Case study: a nanobody against a Paenibacillaceae cofactor-biosynthesis protein

The target is the dinitrogenase iron-molybdenum cofactor biosynthesis protein from Paenibacillaceae; the sequence shown may be one domain of it.

Target sequence: MEFQVAVASLDGVLINQHFGKNREFLIYRIQDNGEYELAERRELAAPCQSGQHHEDALVQAAKQLQDCSFVLVARIGPGAEKILAAHGIKAFEIYDRIDRAIDRLIQYLNGIKKKQESSTS

Starting nanobody, with residues numbered sequentially along the chain: EVKLVESGGGLVQPGGSLRLSCAASGSDSNFPIMGWYRQTPGKQRDLVADIIIDGGPYYGDSVKGRFTISRDNTKNTVYLQMNSLKPEDTAVYYCYGEISGYNQYWGQGTQVTVSS

Here is the predicted structure of the unmutated complex.
Amino acid sequence: MEFQVAVASLDGVLINQHFGKNREFLIYRIQDNGEYELAERRELAAPCQSGQHHEDALVQAAKQLQDCSFVLVARIGPGAEKILAAHGIKAFEIYDRIDRAIDRLIQYLNGIKKKQESSTS
Amino acid sequence: EVKLVESGGGLVQPGGSLRLSCAASGSDSNFPIMGWYRQTPGKQRDLVADIIIDGGPYYGDSVKGRFTISRDNTKNTVYLQMNSLKPEDTAVYYCYGEISGYNQYWGQGTQVTVSS
């Protein structure tokens, strides 16, 4: 089915940003046929008011990315990864060009579908 | 003005080797990606290899194990060592560099011909 992927990039070429430091994401829409397009350049809102606890900022970021099934980042800490997972977002650490990383994600997902096909091999 | 200047192409026998070089000039910063594509008549350009800044190389399946890409960031230069060359490696090889999603640069291409 159709889904979205958030990519942490400042140059639009590489996935080169850490999750907790980066507020700007490129949102890609991926279709069942493997075609994809850049749908949005999204800047996450700053954390509210005096709630400056690191964990609160991560939850706010995850909520603002909840329309995405995946996040591709160069680095992510286990706390942030756990928070994203709690919001239905699977994170991947990958330092590579954006298009190749998305293609690898699509291949990964197609591989899962083929394992679920029990009638052939 | 950003320019990519290629060198090292030529005619070689099967099993031989060539080394391509590509120097970038006119850029204030290193390229996030530098690499090589090749094109044969009547076909689309295919990725041969690329290498990202401060990262590892990536190779197309048909050249993996035979070609080695490297870069020298102090010279803003990318190299392609081509070993165990085959007739199917015959193509025009284009140096490629990308600074952003909209700033893609191509060399003029250098012919590599593998023939007995």

Every structure and every outcome below was computed, not measured: effects on binding were judged from predicted models of the complex and how well their interfaces scored.

Step 1 combined two CDR2 mutations, p.Ile52Leu/p.Asp54Asn, and the result ranked worse than the template, meaning the best design so far, which here was the starting one. In the template, binder Ile52 lay against Leu14, Tyr95 and Asp96 of the target, while binder Asp54 made only slight contact with target Tyr95. The variant was not placed reliably enough to read its new contacts. Leucine is as greasy as isoleucine but differently branched, so a poorer fit at 52 is a possible reason, though this pair could not show which mutation mattered. The template was kept.

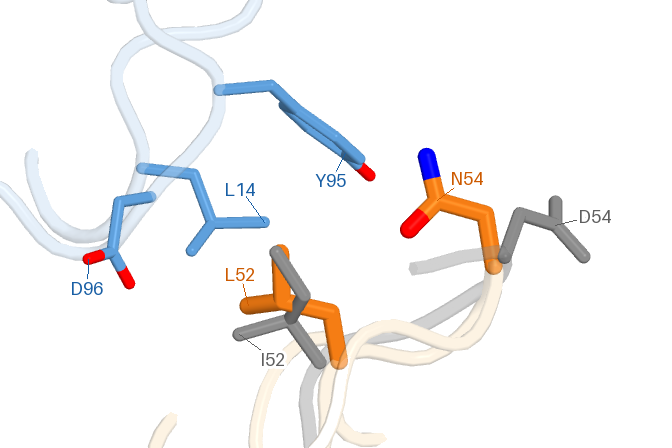
Close-up of p.Ile52Leu/p.Asp54Asn, laid onto the earlier design's pose, with the old side chains in gray, the new ones in orange and target residues Leu14, Tyr95 and Asp96 in blue. Each close-up shows one of several predicted models, with close polar atoms joined by dashes; a bond that most other predictions lack is treated as absent in the text.

Step 2 moved to CDR3 with p.Glu98His/p.Ser100Asn/p.Gly101Leu, and predicted affinity fell. Binder Glu98 had rested on target Val13. Its neighbors Ser100 and Gly101 had grazed the same target loop, Ser100 at Asp11 and Val13, Gly101 at those two and Gly12. None of these contacts could be followed into the variant, whose modelled position was uncertain. Three changes of size and polarity arrived together, so the loss cannot be assigned to any one of them. The starting design remained the template.

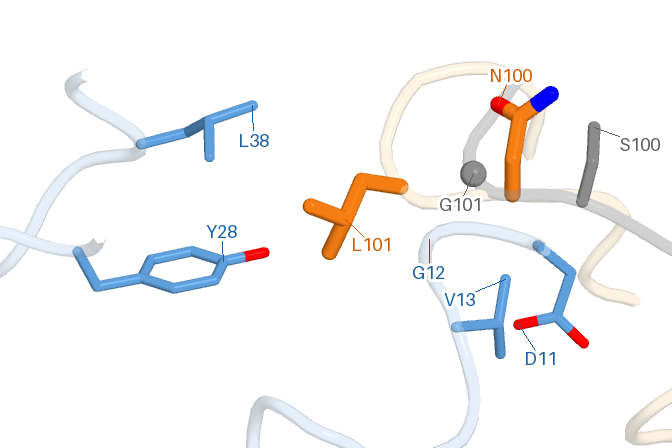
Close-up of p.Gly101Leu and p.Ser100Asn, with target residues Asp11, Gly12, Val13, Tyr28 and Leu38.

Step 3 joined one mutation from each of two loops, p.Ile52Leu in CDR2 and p.Glu98His in CDR3, as p.Ile52Leu/p.Glu98His. The variant ranked worse than the template. In the template, binder Ile52 covered target Leu14, Tyr95 and Asp96, and binder Glu98 sat against target Val13; the model of the variant was too unsure to say what replaced either contact. Histidine exchanges an acidic side chain for an aromatic ring that is mostly neutral, but its share of the loss could not be separated from that of Leu52. The template did not change.

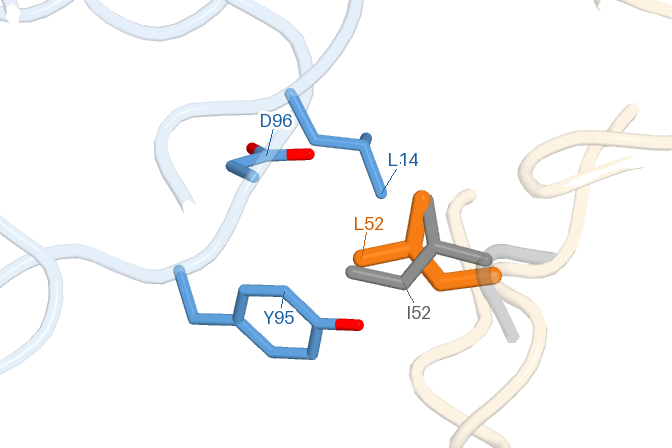
Close-up of p.Ile52Leu, laid onto the earlier design's pose, with target residues Leu14, Tyr95 and Asp96.

Step 4 tested p.Ile52Leu by itself, and the modelled interaction became weaker. This was the clean test of the CDR2 position: in this template, leucine was a poorer choice than the isoleucine that lay over target Leu14, Tyr95 and Asp96. Both side chains are hydrophobic and similar in size, so the likely cause is shape rather than polarity, although without a dependable pose that remains an inference. Isoleucine stayed in the template.

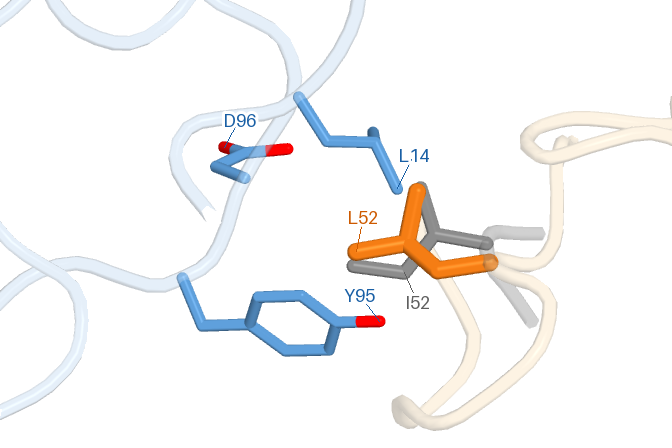
Close-up of p.Ile52Leu, with target residues Leu14, Tyr95 and Asp96.

Step 5 returned to CDR3 with p.Ile99Leu/p.Gly101Leu, and this design ranked better, becoming the new template. Binder residue 99 had brushed target Asp11 and Val13 as isoleucine; as leucine it kept only a light touch on Val13. The clearer change was at 101. Glycine had made only fleeting contact with target Asp11, Gly12 and Val13, whereas Leu101 formed a backbone-to-backbone hydrogen bond with Asp11 and rested on Gly12. Leucine offers a hydrophobic side chain where glycine has none, which probably helped, but the two mutations were never tested apart.

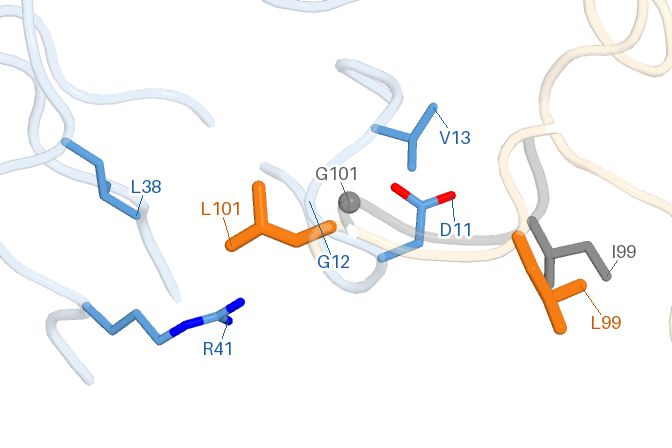
Close-up of p.Gly101Leu/p.Ile99Leu, with target residues Asp11, Gly12, Val13, Leu38 and Arg41.

Step 6 made p.Ile53Tyr in CDR2, and predicted affinity decreased. Binder residue 53 held target Tyr95 through a hydrogen bond from its own backbone, and that bond was still present with tyrosine in place. The contacts therefore do not explain the loss. Tyrosine is bulkier than isoleucine and carries a polar hydroxyl, so one may suspect that the larger side chain was poorly accommodated, but nothing in the model confirms it. The template from step 5 was retained.

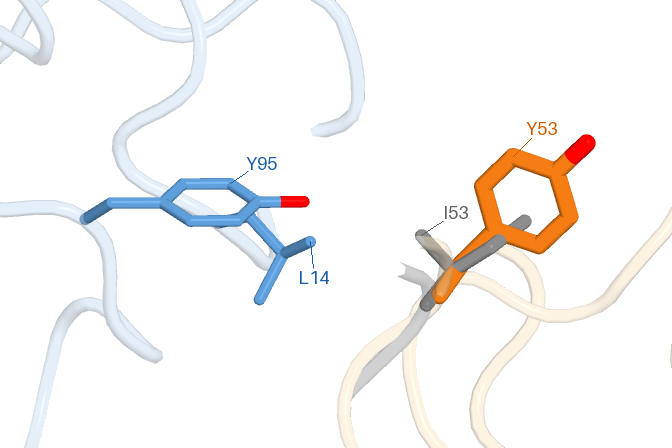
Close-up of p.Ile53Tyr, with target residues Leu14 and Tyr95.

Step 7 made p.Ile33Val in CDR1, and the variant ranked better, so valine was carried forward. Binder Ile33 had reached target Val13, Leu14 and Arg97; the shorter Val33 kept its contact with Arg97 but no longer lay against the other two. A gain alongside fewer contacts is not something the contact list can account for. What the step does show, because the mutation was made alone, is that a smaller hydrophobic side chain was favored here over isoleucine.

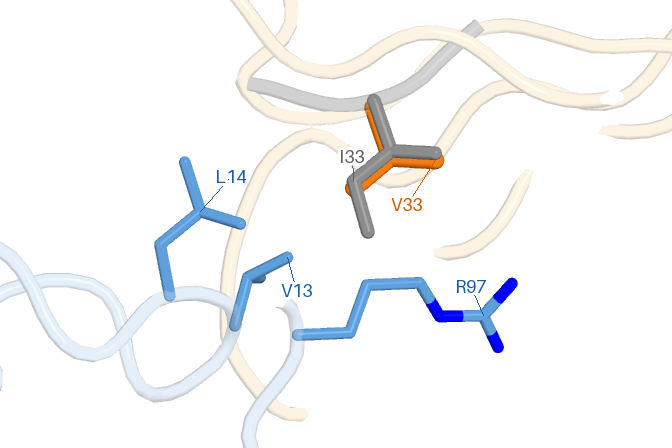
Close-up of p.Ile33Val, with target residues Val13, Leu14 and Arg97.

Step 8 spread three mutations over two loops, p.Gly55Leu in CDR2 with p.Tyr96Asn and p.Tyr102Trp in CDR3, written p.Gly55Leu/p.Tyr96Asn/p.Tyr102Trp. It ranked far worse. All three binder residues had been peripheral: Gly55 skimmed target Tyr95, Tyr96 skimmed Arg97, and Tyr102 skimmed Leu38. The variant could not be positioned with confidence. Adding bulk at 55, removing an aromatic ring at 96 and enlarging one at 102 may each have disturbed the loops, but the combination does not say which did. The template kept all three original residues.

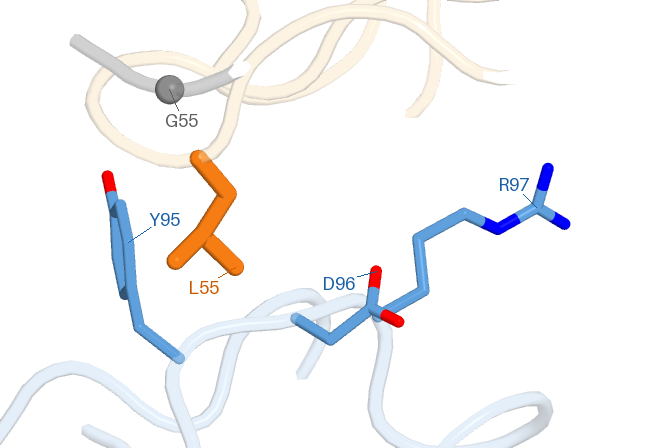
Close-up of p.Gly55Leu, laid onto the earlier design's pose, with target residues Tyr95, Asp96 and Arg97.

Step 9 changed two neighbors in CDR3, p.Glu98Val/p.Leu99Phe, and predicted affinity dropped sharply. Yet the contacts hardly moved: residue 98 of the binder still sat against target Val13 as valine, and residue 99 still touched Asp11 and Val13 only lightly as phenylalanine. The large loss is thus unexplained by the interface itself. It does warn that placing a hydrophobic residue beside hydrophobic Val13 was not enough to secure a gain. Glu98 and Leu99 stayed.

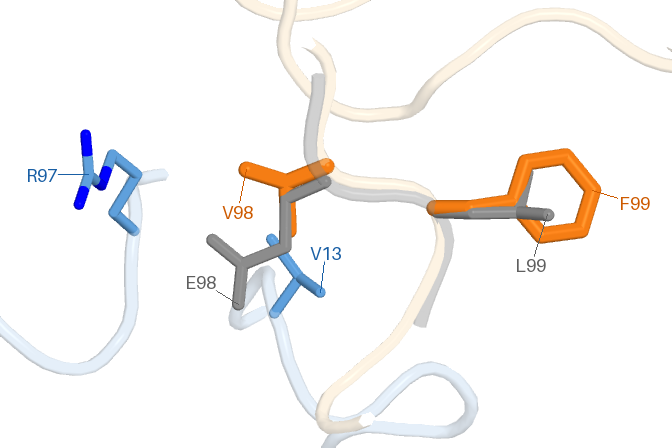
Close-up of p.Glu98Val/p.Leu99Phe, with target residues Val13 and Arg97.

Step 10 made p.Ser100Asn in CDR3, and predicted affinity was essentially unchanged. Binder Ser100 touched target Asp11 and Val13 only in passing, and Asn100 did the same. Both side chains are polar and uncharged, and a residue so lightly engaged probably has little influence on the interface. With no improvement to carry forward, serine remained in the template.

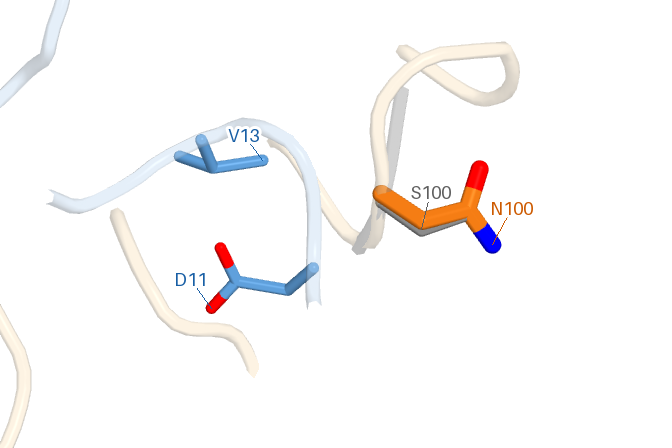
Close-up of p.Ser100Asn, with target residues Asp11 and Val13.

Step 11 paired CDR2 and CDR3 in p.Asp50Trp/p.Glu98Tyr, and the modelled interaction became much weaker. Binder Asp50 had formed a salt bridge with target Arg97 and Arg100, and binder Glu98 had lain against target Val13. Tryptophan has no negative charge with which to answer two arginines, so losing that salt bridge is a plausible reason for the drop. The variant's pose was too uncertain to check this, and Tyr98 may have contributed. The template held on to both acidic residues.

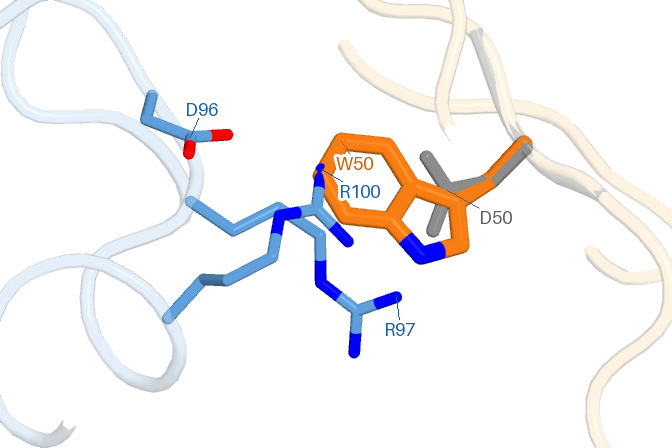
Close-up of p.Asp50Trp, laid onto the earlier design's pose, with target residues Asp96, Arg97 and Arg100.

Step 12 combined p.Asp54Asn in CDR2 with p.Glu98His and p.Gln104Lys in CDR3, as p.Asp54Asn/p.Glu98His/p.Gln104Lys. This variant ranked better and became the template. His98 rested on target Val13 just as Glu98 had. Asn54 lost the faint contact that Asp54 had made with target Tyr95, and residue 104 had no lasting contact with the target before or after. The contacts give no reason for the improvement, and credit cannot be divided among the three. Histidine at 98 was, at the least, compatible with a better design in this setting.

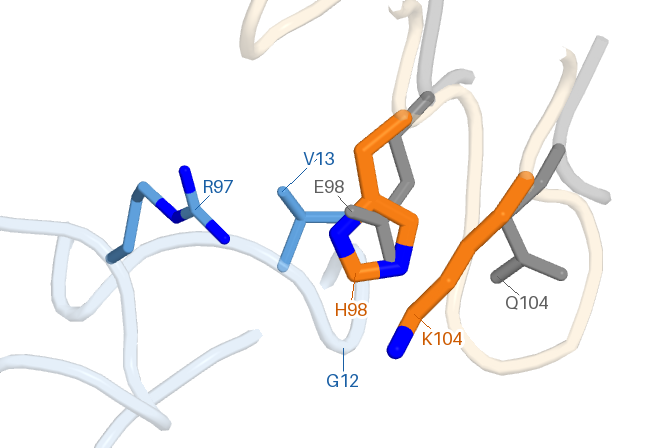
Close-up of p.Glu98His/p.Gln104Lys, with target residues Gly12, Val13 and Arg97.

Step 13 brought together p.Asn30Pro in CDR1 and p.Ile52Leu in CDR2, as p.Asn30Pro/p.Ile52Leu. Predicted affinity rose, and both mutations were carried forward. Binder residue 30 had no steady contact with the target as asparagine or as proline. Residue 52 lay on target Leu14 and Tyr95 both before and after. Leucine had ranked worse when tested alone in the starting design, so its value appears to depend on its surroundings. Whether proline or the intervening mutations made the difference is unknown.

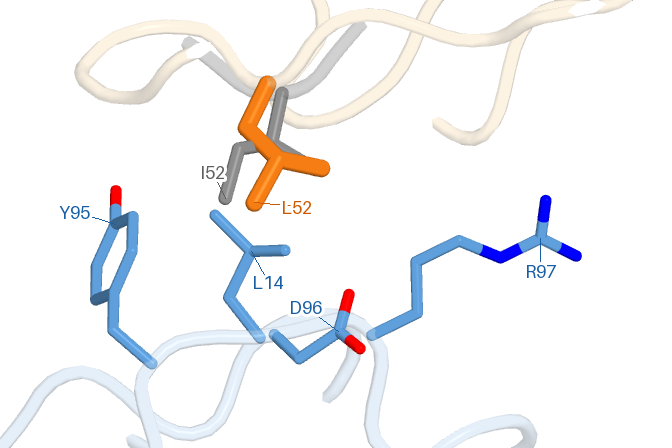
Close-up of p.Ile52Leu, with target residues Leu14, Tyr95, Asp96 and Arg97.

Step 14 altered two CDR2 residues, p.Asp50Ser/p.Leu52His, and the result ranked far worse. The template had binder Asp50 in a salt bridge with target Arg97 and Arg100, and binder Leu52 on target Leu14 and Tyr95. Serine cannot supply the charge, and histidine is more polar than leucine, so both changes plausibly weakened what was there. The variant had no trustworthy pose, and the two effects remain entangled. Asp50 and Leu52 were kept.

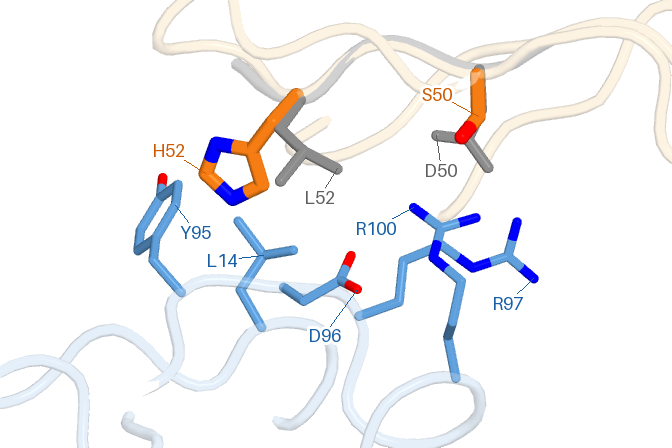
Close-up of p.Leu52His/p.Asp50Ser, laid onto the earlier design's pose, with target residues Leu14, Tyr95, Asp96, Arg97 and Arg100.

Step 15 made p.Pro32Ser in CDR1 and p.Tyr58Thr in CDR2 together, p.Pro32Ser/p.Tyr58Thr, and predicted affinity fell heavily. Binder Pro32 had covered target Asp11, Val13 and Leu14, while the ring of binder Tyr58 had lain against target Arg100. Serine and threonine are smaller and offer less surface for such contacts, which may be why the pair did badly; the model gave no reliable view of the new arrangement, nor of which loss counted more. The template was unchanged.

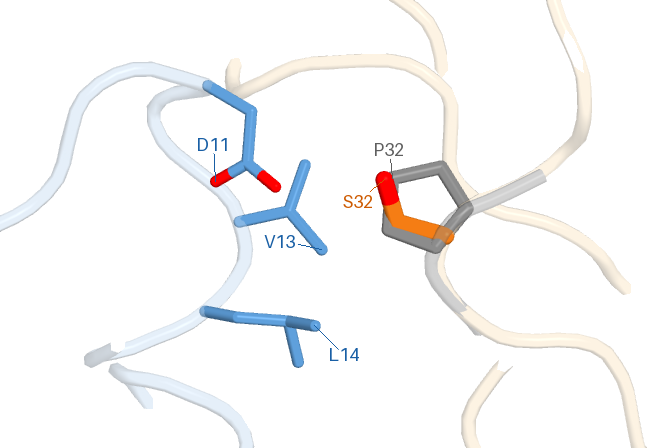
Close-up of p.Pro32Ser, laid onto the earlier design's pose, with target residues Asp11, Val13 and Leu14.

Step 16 made p.Gly56Ser in CDR2, and the variant ranked better, giving a new template. Neither Gly56 nor Ser56 had a steady contact with the target, so the interface offers no direct explanation. Serine usually leaves a backbone less flexible than glycine does, and a steadier loop is one possibility, but it is only a guess. The mutation was tested alone, so the predicted gain does belong to it.

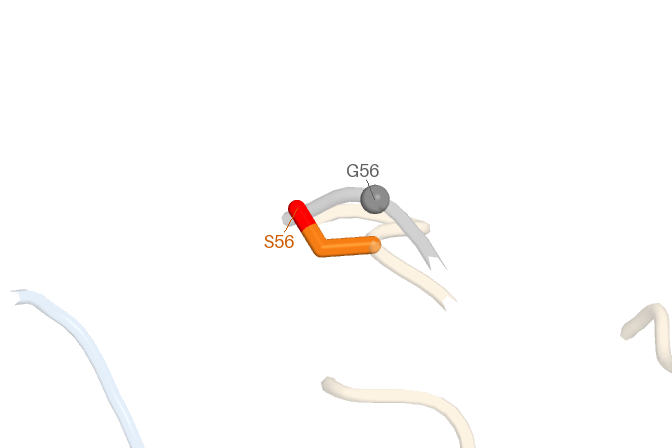
Close-up of p.Gly56Ser, where no target residue is close enough to be drawn.

Step 17 combined p.Leu52Phe in CDR2 with p.Leu101Gly in CDR3, as p.Leu52Phe/p.Leu101Gly, and the modelled interaction weakened greatly. Binder Leu52 had been lying on target Leu14 and Tyr95. Binder Leu101 had its backbone hydrogen bond to target Asp11 and also leaned on Gly12, Leu38 and Arg41. Returning 101 to glycine removed the side chain responsible for any such coverage, a likely part of the loss, though Phe52 may have added to it. No confident contacts could be read for either new residue, and both leucines stayed.

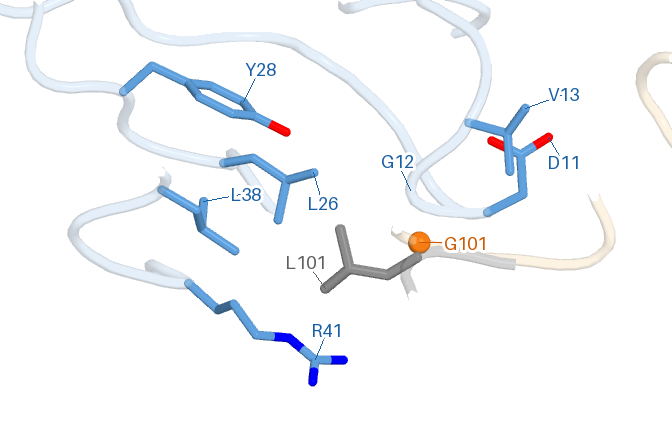
Close-up of p.Leu101Gly, laid onto the earlier design's pose, with target residues Asp11, Gly12, Val13, Leu26, Tyr28, Leu38 and Arg41.

Step 18 made p.Val33His in CDR1, and it ranked far worse than the template. Binder Val33 had sat against target Val13 and Arg97. Histidine is larger and more polar, and can carry a positive charge, none of which seems suited to a place between a hydrophobic residue and an arginine. The variant's pose was not dependable, but the mutation stood alone, so the large predicted loss can be laid to it. Valine was kept.

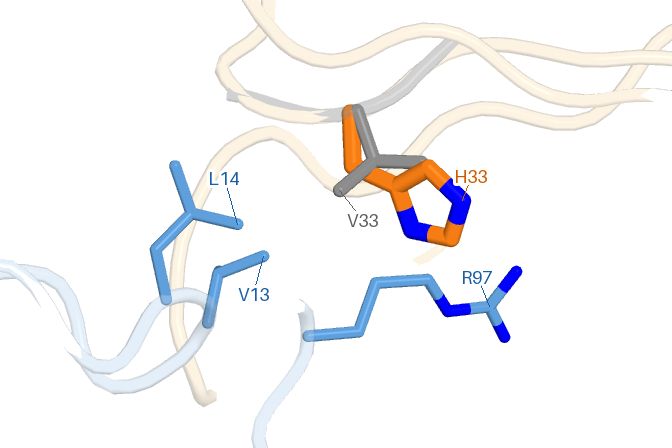
Close-up of p.Val33His, laid onto the earlier design's pose, with target residues Val13, Leu14 and Arg97.

The best design overall was therefore the template from step 16, which ranked far better than the starting nanobody: EVKLVESGGGLVQPGGSLRLSCAASGSDSPFPVMGWYRQTPGKQRDLVADILINGSPYYGDSVKGRFTISRDNTKNTVYLQMNSLKPEDTAVYYCYGHLSLYNKYWGQGTQVTVSS

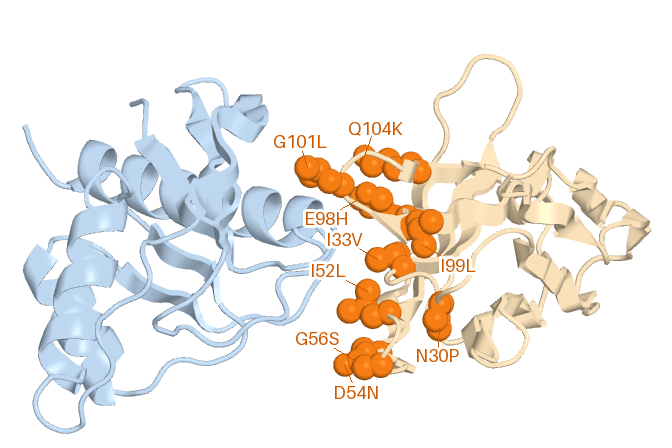
The whole final complex, with the target in pale blue, the binder in pale orange and the side chains that differ from the start as orange spheres.

Taken together, the predictions favor a binder that meets two target loops, Asp11 to Leu14 and Tyr95 to Arg97, along with Arg100 on the neighboring helix. Against the arginines, an acidic residue at binder position 50 is the natural choice: Asp50 bridged Arg97 and Arg100, and both variants lacking it ranked far worse, though each carried a second mutation. Tyr37 of the binder framework, never varied, added a hydrogen bond to Arg97, and Tyr58 lay on Arg100.

Against the first loop, the predictions favor compact, hydrophobic residues. Position 33 is the best tested: valine ranked above isoleucine, and histidine far below valine. Pro32 is worth keeping, although it was changed only together with Tyr58. At 101, leucine appeared in the gain of step 5 and its removal in the large loss of step 17, but it was also present in the losing trio of step 2, so its support is good rather than conclusive. Position 52 wants an aliphatic side chain over Leu14 and Tyr95; whether isoleucine or leucine is better seems to depend on the rest of the design, and histidine and phenylalanine appeared only in variants that ranked far worse.

Some positions call for caution. Tyrosine at 53 ranked worse even with its backbone hydrogen bond intact. At 98, histidine featured in both losing and winning combinations, while valine and tyrosine appeared only in heavy losses, so no simple rule holds there. Position 100 tolerated serine or asparagine equally. Finally, Ser56 improved the ranking without touching the target, a reminder that contacts alone do not account for every predicted gain.